The site on this bacterial putative integron gene cassette protein posed a mixed chemical problem: an antibody Fv had to cover aromatic and methionine side chains while also accommodating acidic loops and exposed backbone. Structures and binding effects alike were computed from a model, not measured.

Target: MKNFLLPPGLVRLIAIGVWPSASGAAMTVQQFNPLVAPERVQCFAEDETLICLQPPPFHTIADYVSGGGAGDFWQHFGALNQIVPEQALVIGDFGMGSDSPIILDFAVNQTNPPVLRLRWHSECKRTEWAQGAKDFDDFIEMLGLTDGVA

Starting Fv: VH: QVQLVQSGGEVKKPGASVKVSCKASGYNIKFYGISWVRQAPGQGLEWMGWINANFRFVKYAQKVQGRVSMTIDTHTSTANMELRSLRSDDTAVYYCAKRSEHEPEGLPRPGKDVWGQGTTVTVSS VL: DVVMTQSPLSLPVTLGQPASISCRSSQSLVNKAGNNKLSWFQQRPGQSPRRLIYKGSDRDSGVPDRFSGSGSGTDFTLKISRVEAEDVGVYYCMQTLQLPLTFGGGTKVEIK

Modelled complex:
């Protein structure tokens, strides 16, 4: 299994329980996966209003592609030529499934990766990997996922 | 072809539990969430919750919080919803659904909005 | 929670005539990209729901063009330009802006 140097901000949010880590006793969505207001999601991705954060362990796009399935989604809509799938670590999606993943793109920067997401262009019926945040700290600021002290 | 096939109908007494299964074919259930929606006789649709196996994310409707468990078994491609401490007002048809908000037209699909055929659960004394 | 209110509850129509169903949300469903986070579903008697419209106005695959969605923000309309016998059923709006997902109460369309 490939080991990535996770952004320090991500490690901290996991440790303080803001980032989901594992199912505990009966919890609300706010405690299990943080409630992110739609306007905050739209700061990161103007066309989205729902977000789900991936609890560890994290997997790459290459892991999802090898996981297979009928429909050939990754071959048709994964835009795999725009990323290095083995270096694209999935940290969430826009709520309803893996067809809109959010990644840390370690191919660009091994220690401070930008945050990309798969964007659907309905007029063209195509997808592309678009940068939503310049790094992880920018991402959590857009979502309002600071350490809760502020 | 994407399909969701649900388990057969059940008759239960108050206080019992029921488990409704939903077998997915035509896509990898690991990568798409399953919503559960129910419909009491003569009533409208009521969202019960949602599960995404890959993210271990669940959200339950407030009305059933504490009595419901939703799971996905990726090896059998099956989503399960268990409702415990059944009451007569839990009598309903229960649906599983795979949801998408992206353009489904004319392209290979895991992205389509697909519903199971429904499972009737009757709670009577 | 986002409350969805439909009207009318029952809508008898004559074959070949138009039908119009209204849906109102307790808060705006439009995002910064201008997309309305609202879907319309049809449930024919004895069948599972079927999505007709998503994003307020986009027809799902295989949905006849006599179905159209319009509106923005908090007020939405589903129109059937010429009702056919197969259009009998209950129609629901549903918001997809935020969890929990919530449905309107339904509008029963029947042939008079």
């Amino acid at each position: 299994m490939k080991n990535f140097l996770l952004p320090p901000g991500l490690v901290r949010l996991i440790a303080i329980g803001v980032w989901p880590s594992a199912s505990g006793a009966a919890m609300t969505v706010q405690q299990f996966n943080p409630l992110v207001a739609p306007e905050r999601v739209q700061c990161f991705a103007e066309d989205e209003t729902l977000i789900c954060l991936q609890p560890p362990p994290f997997h790459t796009i290459a892991d999802y592609v090898s996981g297979g399935g009928a429909g050939d989604f990754w071959q048709h809509f994964g835009a795999l030529n725009q990323i290095v799938p083995e270096q694209a670590l999935v940290i969430g999606d826009f709520g309803m499934g893996s067809d809109s993943p959010i990644i840390l793109d370690f191919a660009v920067n091994q220690t401070n990766p930008p945050v990309l997401r798969l964007r659907w262009h309905s007029e063209c019926k195509r997808t592309e990997w678009a940068q939503g945040a310049k790094d992880f700290d920018d991402f959590i600021e857009m979502l309002g996922l600071t350490d809760g002290v502020a | 072809q994407v399909q969701l096939v649900q388990s057969g109908g059940e008759v239960k007494k108050p206080g019992a539990s029921v488990k409704v299964s939903c077998k997915a074919s035509g896509y990898n259930i690991k990568f798409y969430g399953i919503s559960w929606v129910r419909q009491a006789p003569g009533q409208g649709l009521e969202w019960m919750g949602w599960i995404n196996a890959n993210f271990r994310f669940v959200k339950y409707a407030q009305k059933v919080q504490g009595r419901v468990s939703m799971t996905i078994d990726t090896h059998t491609s099956t989503a399960n919803m268990e409702l415990r401490s059944l009451r007569s007002d839990d009598t309903a048809v229960y649906y599983c659904a795979k949801r998408s908000e992206h353009e489904p037209e004319g392209l290979p699909r895991p992205g389509k909005d697909v519903w199971g055929q429904g499972t009737t659960v009757t709670v009577s004394s | 929670d986002v409350v969805m209110t439909q009207s009318p509850l029952s809508l008898p129509v004559t074959l070949g005539q138009p039908a119009s169903i209204s849906c109102r949300s307790s808060q705006s469903l439009v995002n910064k990209a201008g997309n309305n986070k609202l879907s319309w579903f049809q449930q024919r008697p004895g069948q599972s729901p079927r999505r007709l419209i998503y994003k307020g106005s986009d027809r799902d695959s295989g949905v006849p063009d006599r179905f159209s969605g319009s509106g923005s923000g908090t007020d939405f309309t589903l129109k059937i330009s010429r009702v056919e016998a197969e259009d009998v059923g209950v129609y629901y709006c549903m918001q997809t802006l935020q969890l929990p997902l919530t449905f309107g109460g339904g509008t029963k369309v029947e042939i008079k």

Numbering is sequential along each chain. H: and L: mark the antibody's heavy and light chains, and unprefixed residues belong to the target. Each mutant was compared with the parent sequence, the best design up to that point.

## Mutant 1

H:Y32H + H:R99Y replaced a CDR-H1 tyrosine resting on G97 and D99 and a CDR-H3 arginine against M96. Predicted recognition of the target was better, and this became the parent sequence. H:H32 contacted S98 and H:Y99 kept M96, whose nonpolar side chain may prefer a ring to a charged neighbor. H:F55 gained a backbone hydrogen bond to N33, while bonds to S98 and S100 disappeared.

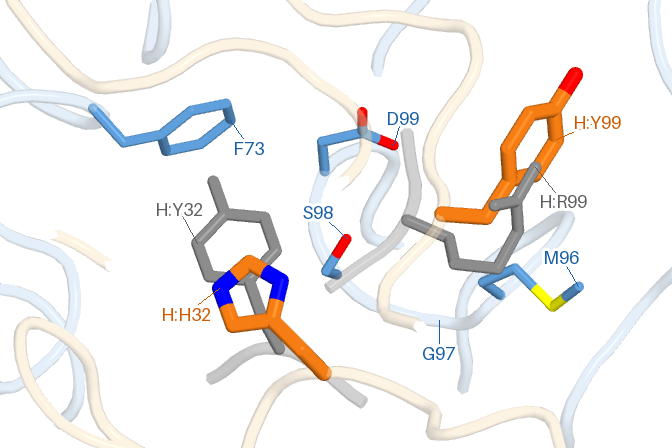
H:Y32H + H:R99Y near M96, G97, S98 and D99, with old side chains gray, new ones orange and target residues blue. Each close-up shows one of several predicted models, with close polar atoms joined by dashes; the description keeps to bonds found in a majority of the models.

## Mutant 2

H:F55I + H:F57K removed two CDR-H2 rings, the first lying across C52, L53, Q54, G92, D93 and G97, the second against N33 and C52. Predicted binding went down sharply. No reliable pose emerged; placing lysine's charge beside C52 may have been costly.

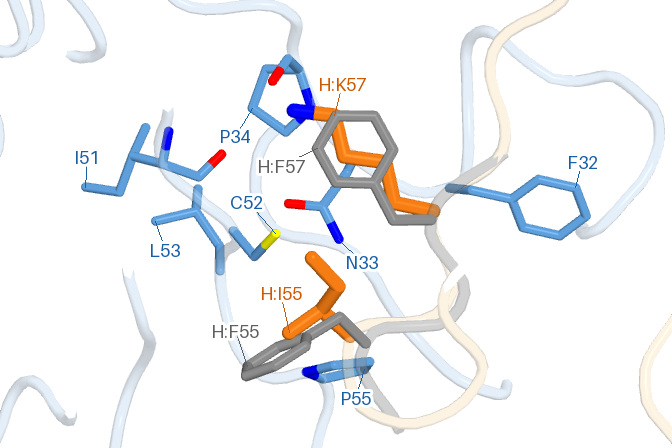
H:F55I + H:F57K overlaid on the parent's pose near N33, C52 and L53.

## Mutant 3

L:A33Y + L:Q98Y altered a CDR-L1 alanine, set against E46 and D47 and backbone-bonded to E46, and a CDR-L3 glutamine touching P38. The variant was computed to be strongly affinity-lowering. The pose shifted: L:Y33 only grazed D47 and E123, L:Y98 had no lasting contact, and H:F55 lost C52 and G92. Tyrosine was perhaps too bulky for the close backbone pairing.

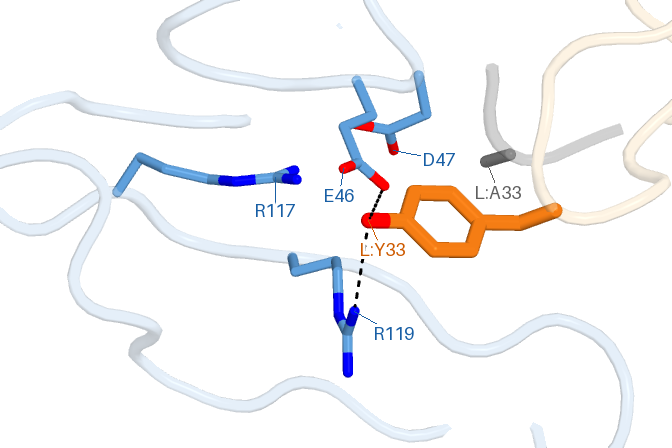
L:A33Y near E46, D47, R117 and R119.

## Mutant 4

H:F55W + H:P104M enlarged the ring covering C52 and G92 and replaced a CDR-H3 proline against F77 and W120. This variant was predicted to bind less strongly. H:W55 added V90 and a hydrogen bond to the G97 backbone but lost L53, while H:M104 exchanged W120 for K125. Losing nonpolar contact with W120 may have outweighed the additions.

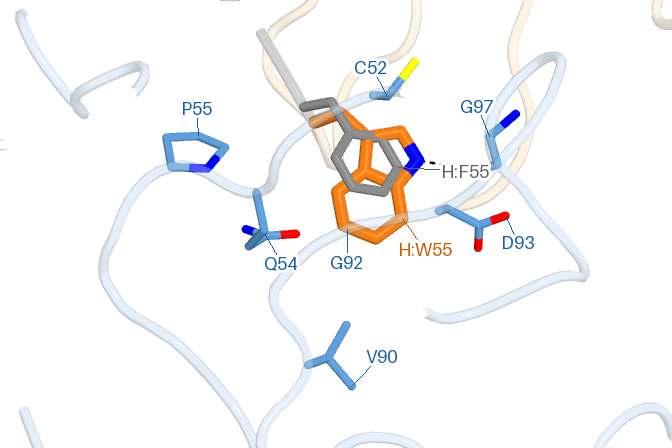
H:F55W near C52, V90, G92 and G97.

## Mutant 5

H:R56Y + L:A33H changed a CDR-H2 arginine lying on A22 and P55, and the alanine paired with E46. The replacements weakened predicted binding. H:Y56 traded P55 for M27, L:H33 kept the backbone pairing and added a bond to E46, and H:F55 lost its N33 bond. These contacts offered no clear explanation.

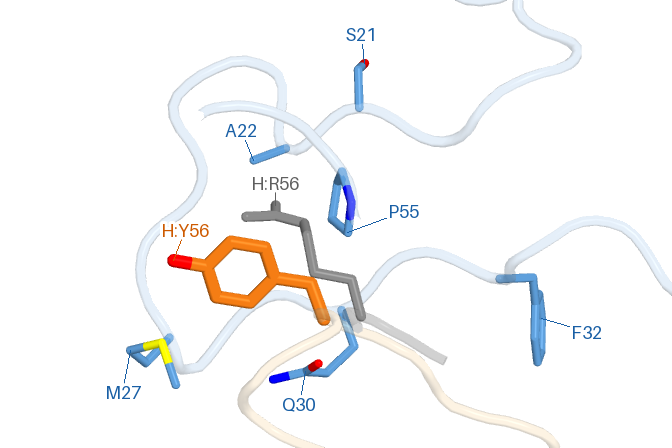
H:R56Y near A22, M27 and P55.

## Mutant 6

L:N31Y + L:N35H replaced two CDR-L1 asparagines: the first touched Q42 and D47 and bonded to the D47 backbone, and the second brushed D47. Given these, the antibody was expected to bind far worse. The model could not place it confidently, possibly because two rings crowded the acidic loop.

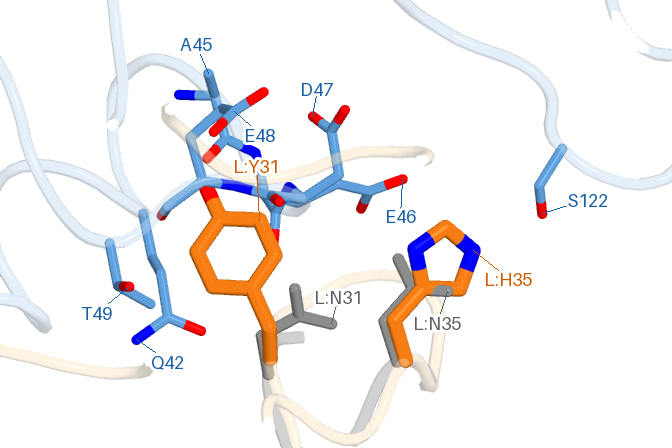
L:N31Y + L:N35H overlaid on the parent's pose near Q42, E46 and D47.

## Mutant 7

H:N52S + L:K37M changed a CDR-H2 asparagine bonded to the M96 backbone and a CDR-L1 lysine at the edge of D47, E48 and T49. Predicted recognition was much poorer, with no dependable pose. Serine may have been too short to reach M96, or the acidic loop may have needed the positive charge.

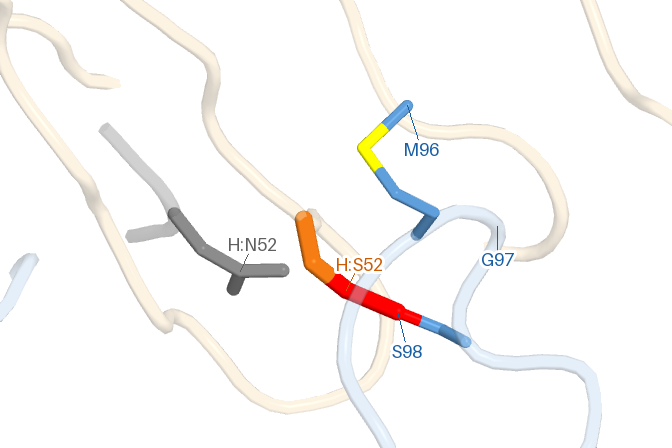
H:N52S near M96, G97 and S98.

## Mutant 8

L:N31Y + L:A33Q enlarged the asparagine bonded to D47 and the alanine paired with E46. Modelled binding fell steeply, and the pose was uncertain. Both mutants carrying L:Y31 had now behaved this way, suggesting limited room beside Q42 and D47, although tyrosine was never tested alone.

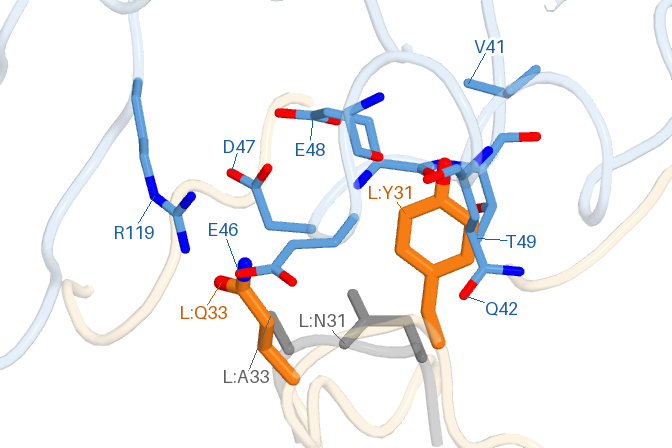
L:N31Y + L:A33Q overlaid on the parent's pose near Q42, E46 and D47.

## Mutant 9

L:K55S + L:L99I altered a CDR-L2 lysine skimming S122 and a CDR-L3 leucine skimming L35 and L50. The prediction classed this variant as strongly affinity-lowering, without a credible pose. Such marginal contacts did not explain the loss, though removing positive charge near an acidic surface might have contributed.

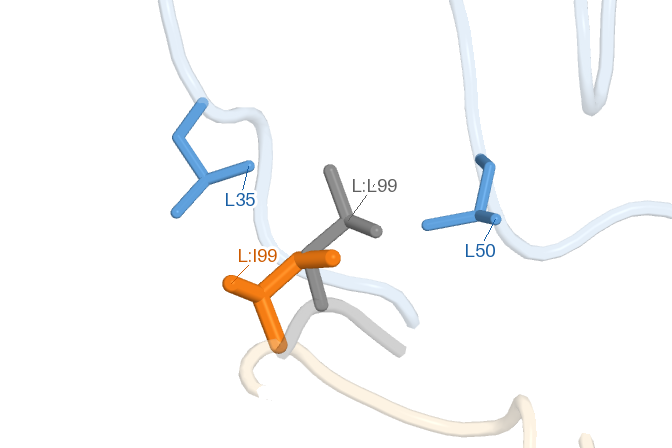
L:L99I overlaid on the parent's pose near L35 and L50.

## Mutant 10

H:N54S + H:S100A shortened a CDR-H2 asparagine, which bonded to Q54 through both backbone and side chain, and removed a CDR-H3 hydroxyl bonded to D99. The mutant was expected to bind less strongly. H:S54 kept only the backbone bond, H:A100 made no stable contact, and H:R56 left A22. The shorter side chain presumably could not reach Q54.

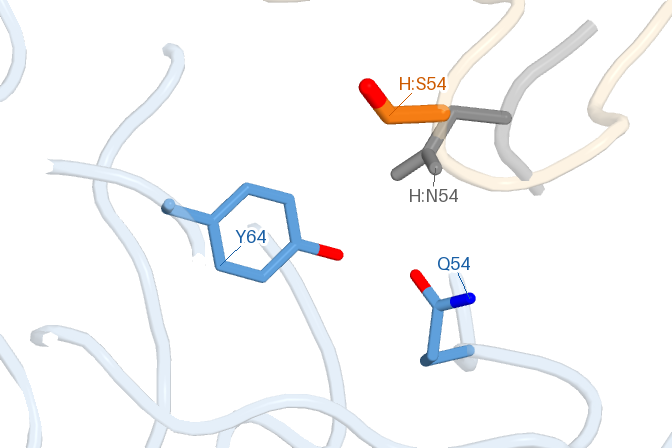
H:N54S near Q54 and Y64.

## Mutant 11

H:V58T + H:P104I changed a CDR-H2 valine touching V29 and the proline against F77 and W120. The pair left predicted binding essentially unchanged and was not retained. H:T58 lost V29, but H:I104 kept both aromatic partners, consistent with W120 contact mattering more than proline itself.

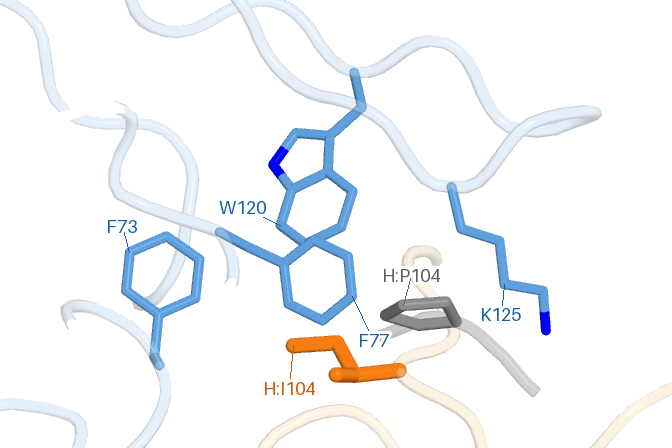
H:P104I near F77 and W120.

## Mutant 12

H:F57S + L:N31T replaced the ring against N33 and C52 and the asparagine contacting Q42 and D47. With these, the antibody was predicted to bind better, and it became the parent sequence. H:S57 hydrogen-bonded to N33, whose amide plausibly suits a hydroxyl, while L:T31 kept Q42 but lost D47. H:H102 regained its bond to S100 and L:K37 settled on T49, although H:F55 lost its N33 bond. Neither replacement could be credited alone.

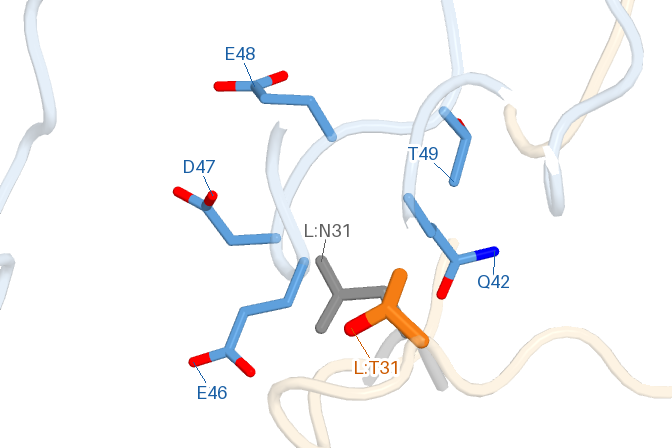
L:N31T near Q42, D47 and T49.

## Mutant 13

H:R109H + L:N35Q changed a CDR-H3 arginine lying on F73 and the asparagine brushing D47. Predicted recognition was intact, and the parent sequence was kept. H:H109 moved to F77 while H:P110 covered F73, perhaps compensating; L:Q35 remained peripheral.

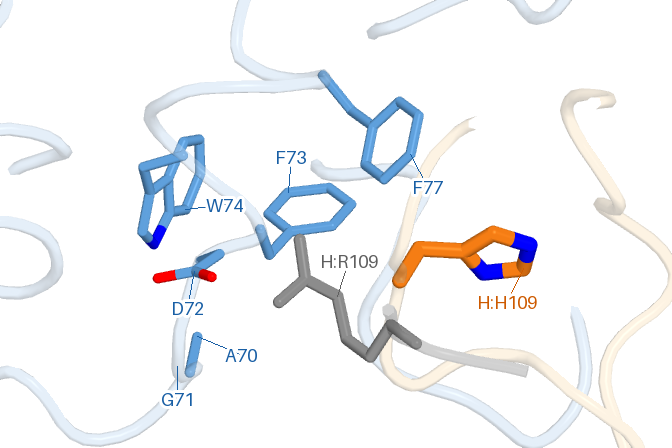
H:R109H near D72, F73 and F77.

## Mutant 14

H:S100G + L:L99I altered residues in faint contact with D99 and L50, respectively. Computed binding stayed put, as did the parent sequence. H:G100 lost its contact and L:I99 still grazed L50. This tolerance cast suspicion on L:K55S in mutant 9 and H:N54S in mutant 10, though the background differed.

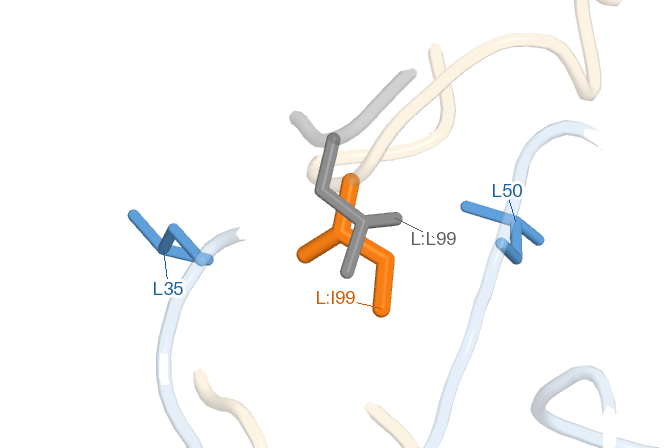
L:L99I near L35 and L50.

## Mutant 15

H:P110L + L:L97Y replaced a CDR-H3 proline without persistent contact and a CDR-L3 leucine that touched P38 and T49 and backbone-bonded to T49. The variant was predicted to be affinity-enhancing and became the parent sequence. H:L110 lay against F73, H:L107 added D72, and L:Y97 preserved leucine's contacts while hydrogen-bonding to Q42. Nonpolar cover and the added hydroxyl could both have helped.

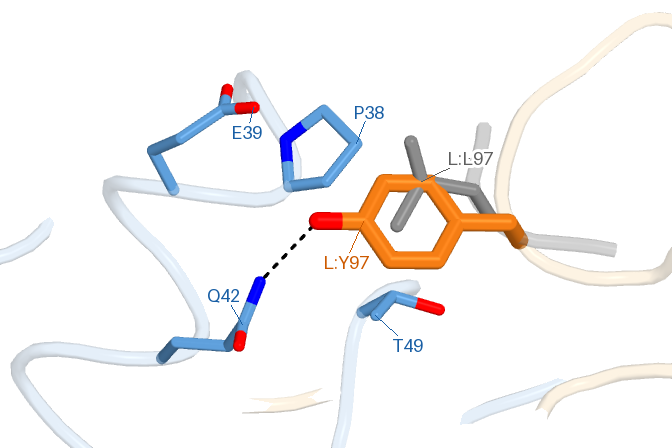
L:L97Y near P38, Q42 and T49.

## Mutant 16

H:F55I + H:L107F changed the ring on C52, Q54, G92 and D93 and a CDR-H3 leucine on D72, H76 and F77. The mutant was predicted to bind about as strongly and was not adopted. H:I55 lost G92 and H:F107 lost D72, but both kept their other partners. Isoleucine's acceptance here pointed tentatively to H:F57K in mutant 2.

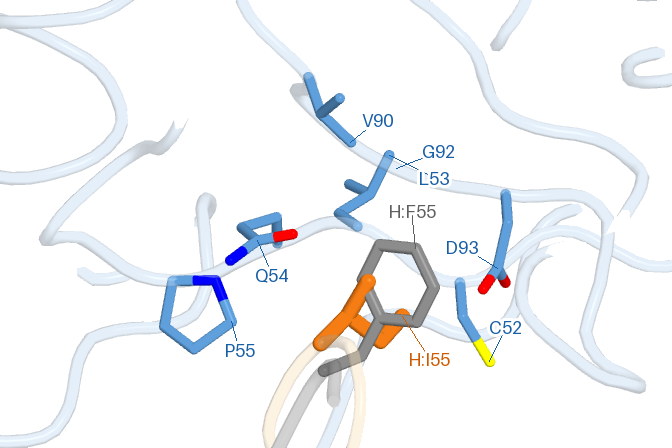
H:F55I near C52, Q54, G92 and D93.

## Mutant 17

H:S100D + L:N35A replaced residues then hydrogen-bonded to D99 and the D47 backbone, respectively. This left predicted binding about the same and was not carried forward. H:D100 bonded to S98 despite the nearby negative charge of D99, L:A35 lost contact, and H:K59 gained a bond to the N33 backbone. Neither original bond appeared essential.

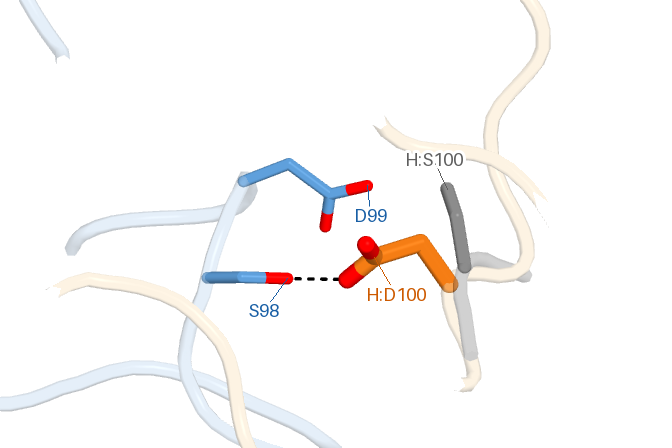
H:S100D near S98 and D99.

## Final design and site preferences

The best design was mutant 15, carrying H:Y32H + H:F57S + H:R99Y + H:P110L + L:N31T + L:L97Y. It had a confidently modelled interface and was predicted to bind far better than the starting Fv.

Final sequence: VH: QVQLVQSGGEVKKPGASVKVSCKASGYNIKFHGISWVRQAPGQGLEWMGWINANFRSVKYAQKVQGRVSMTIDTHTSTANMELRSLRSDDTAVYYCAKYSEHEPEGLPRLGKDVWGQGTTVTVSS VL: DVVMTQSPLSLPVTLGQPASISCRSSQSLVTKAGNNKLSWFQQRPGQSPRRLIYKGSDRDSGVPDRFSGSGSGTDFTLKISRVEAEDVGVYYCMQTYQLPLTFGGGTKVEIK

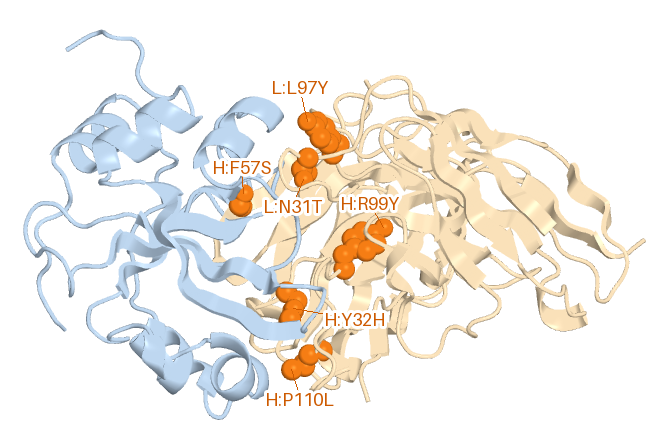
The final complex, with the target pale blue, the antibody pale orange and side chains differing from the start as orange spheres.

With the caveat that all replacements were paired, the predictions favored nonpolar cover at three patches: H:W50 and H:Y99 on M96; phenylalanine or isoleucine at H:55 on C52; and H:P104, H:L107 and H:L110 across W120, F77 and F73. Polar partners were favored around these: H:N52 at the M96 backbone, H:N54 at Q54, H:S57 at N33 and L:Y97 at Q42. Along the acidic E46–E48 loop, they favored compact L:T31 and L:A33, with L:K37 forming a salt bridge to E48.

The predictions disfavored mutants with bulk at L:31 or L:33, lysine at H:57, shortened asparagines at H:52 or H:54, or loss of L:K37 or L:K55. Extra hydrogen bonds, as with H:W55 and L:H33, were not enough to improve predicted binding.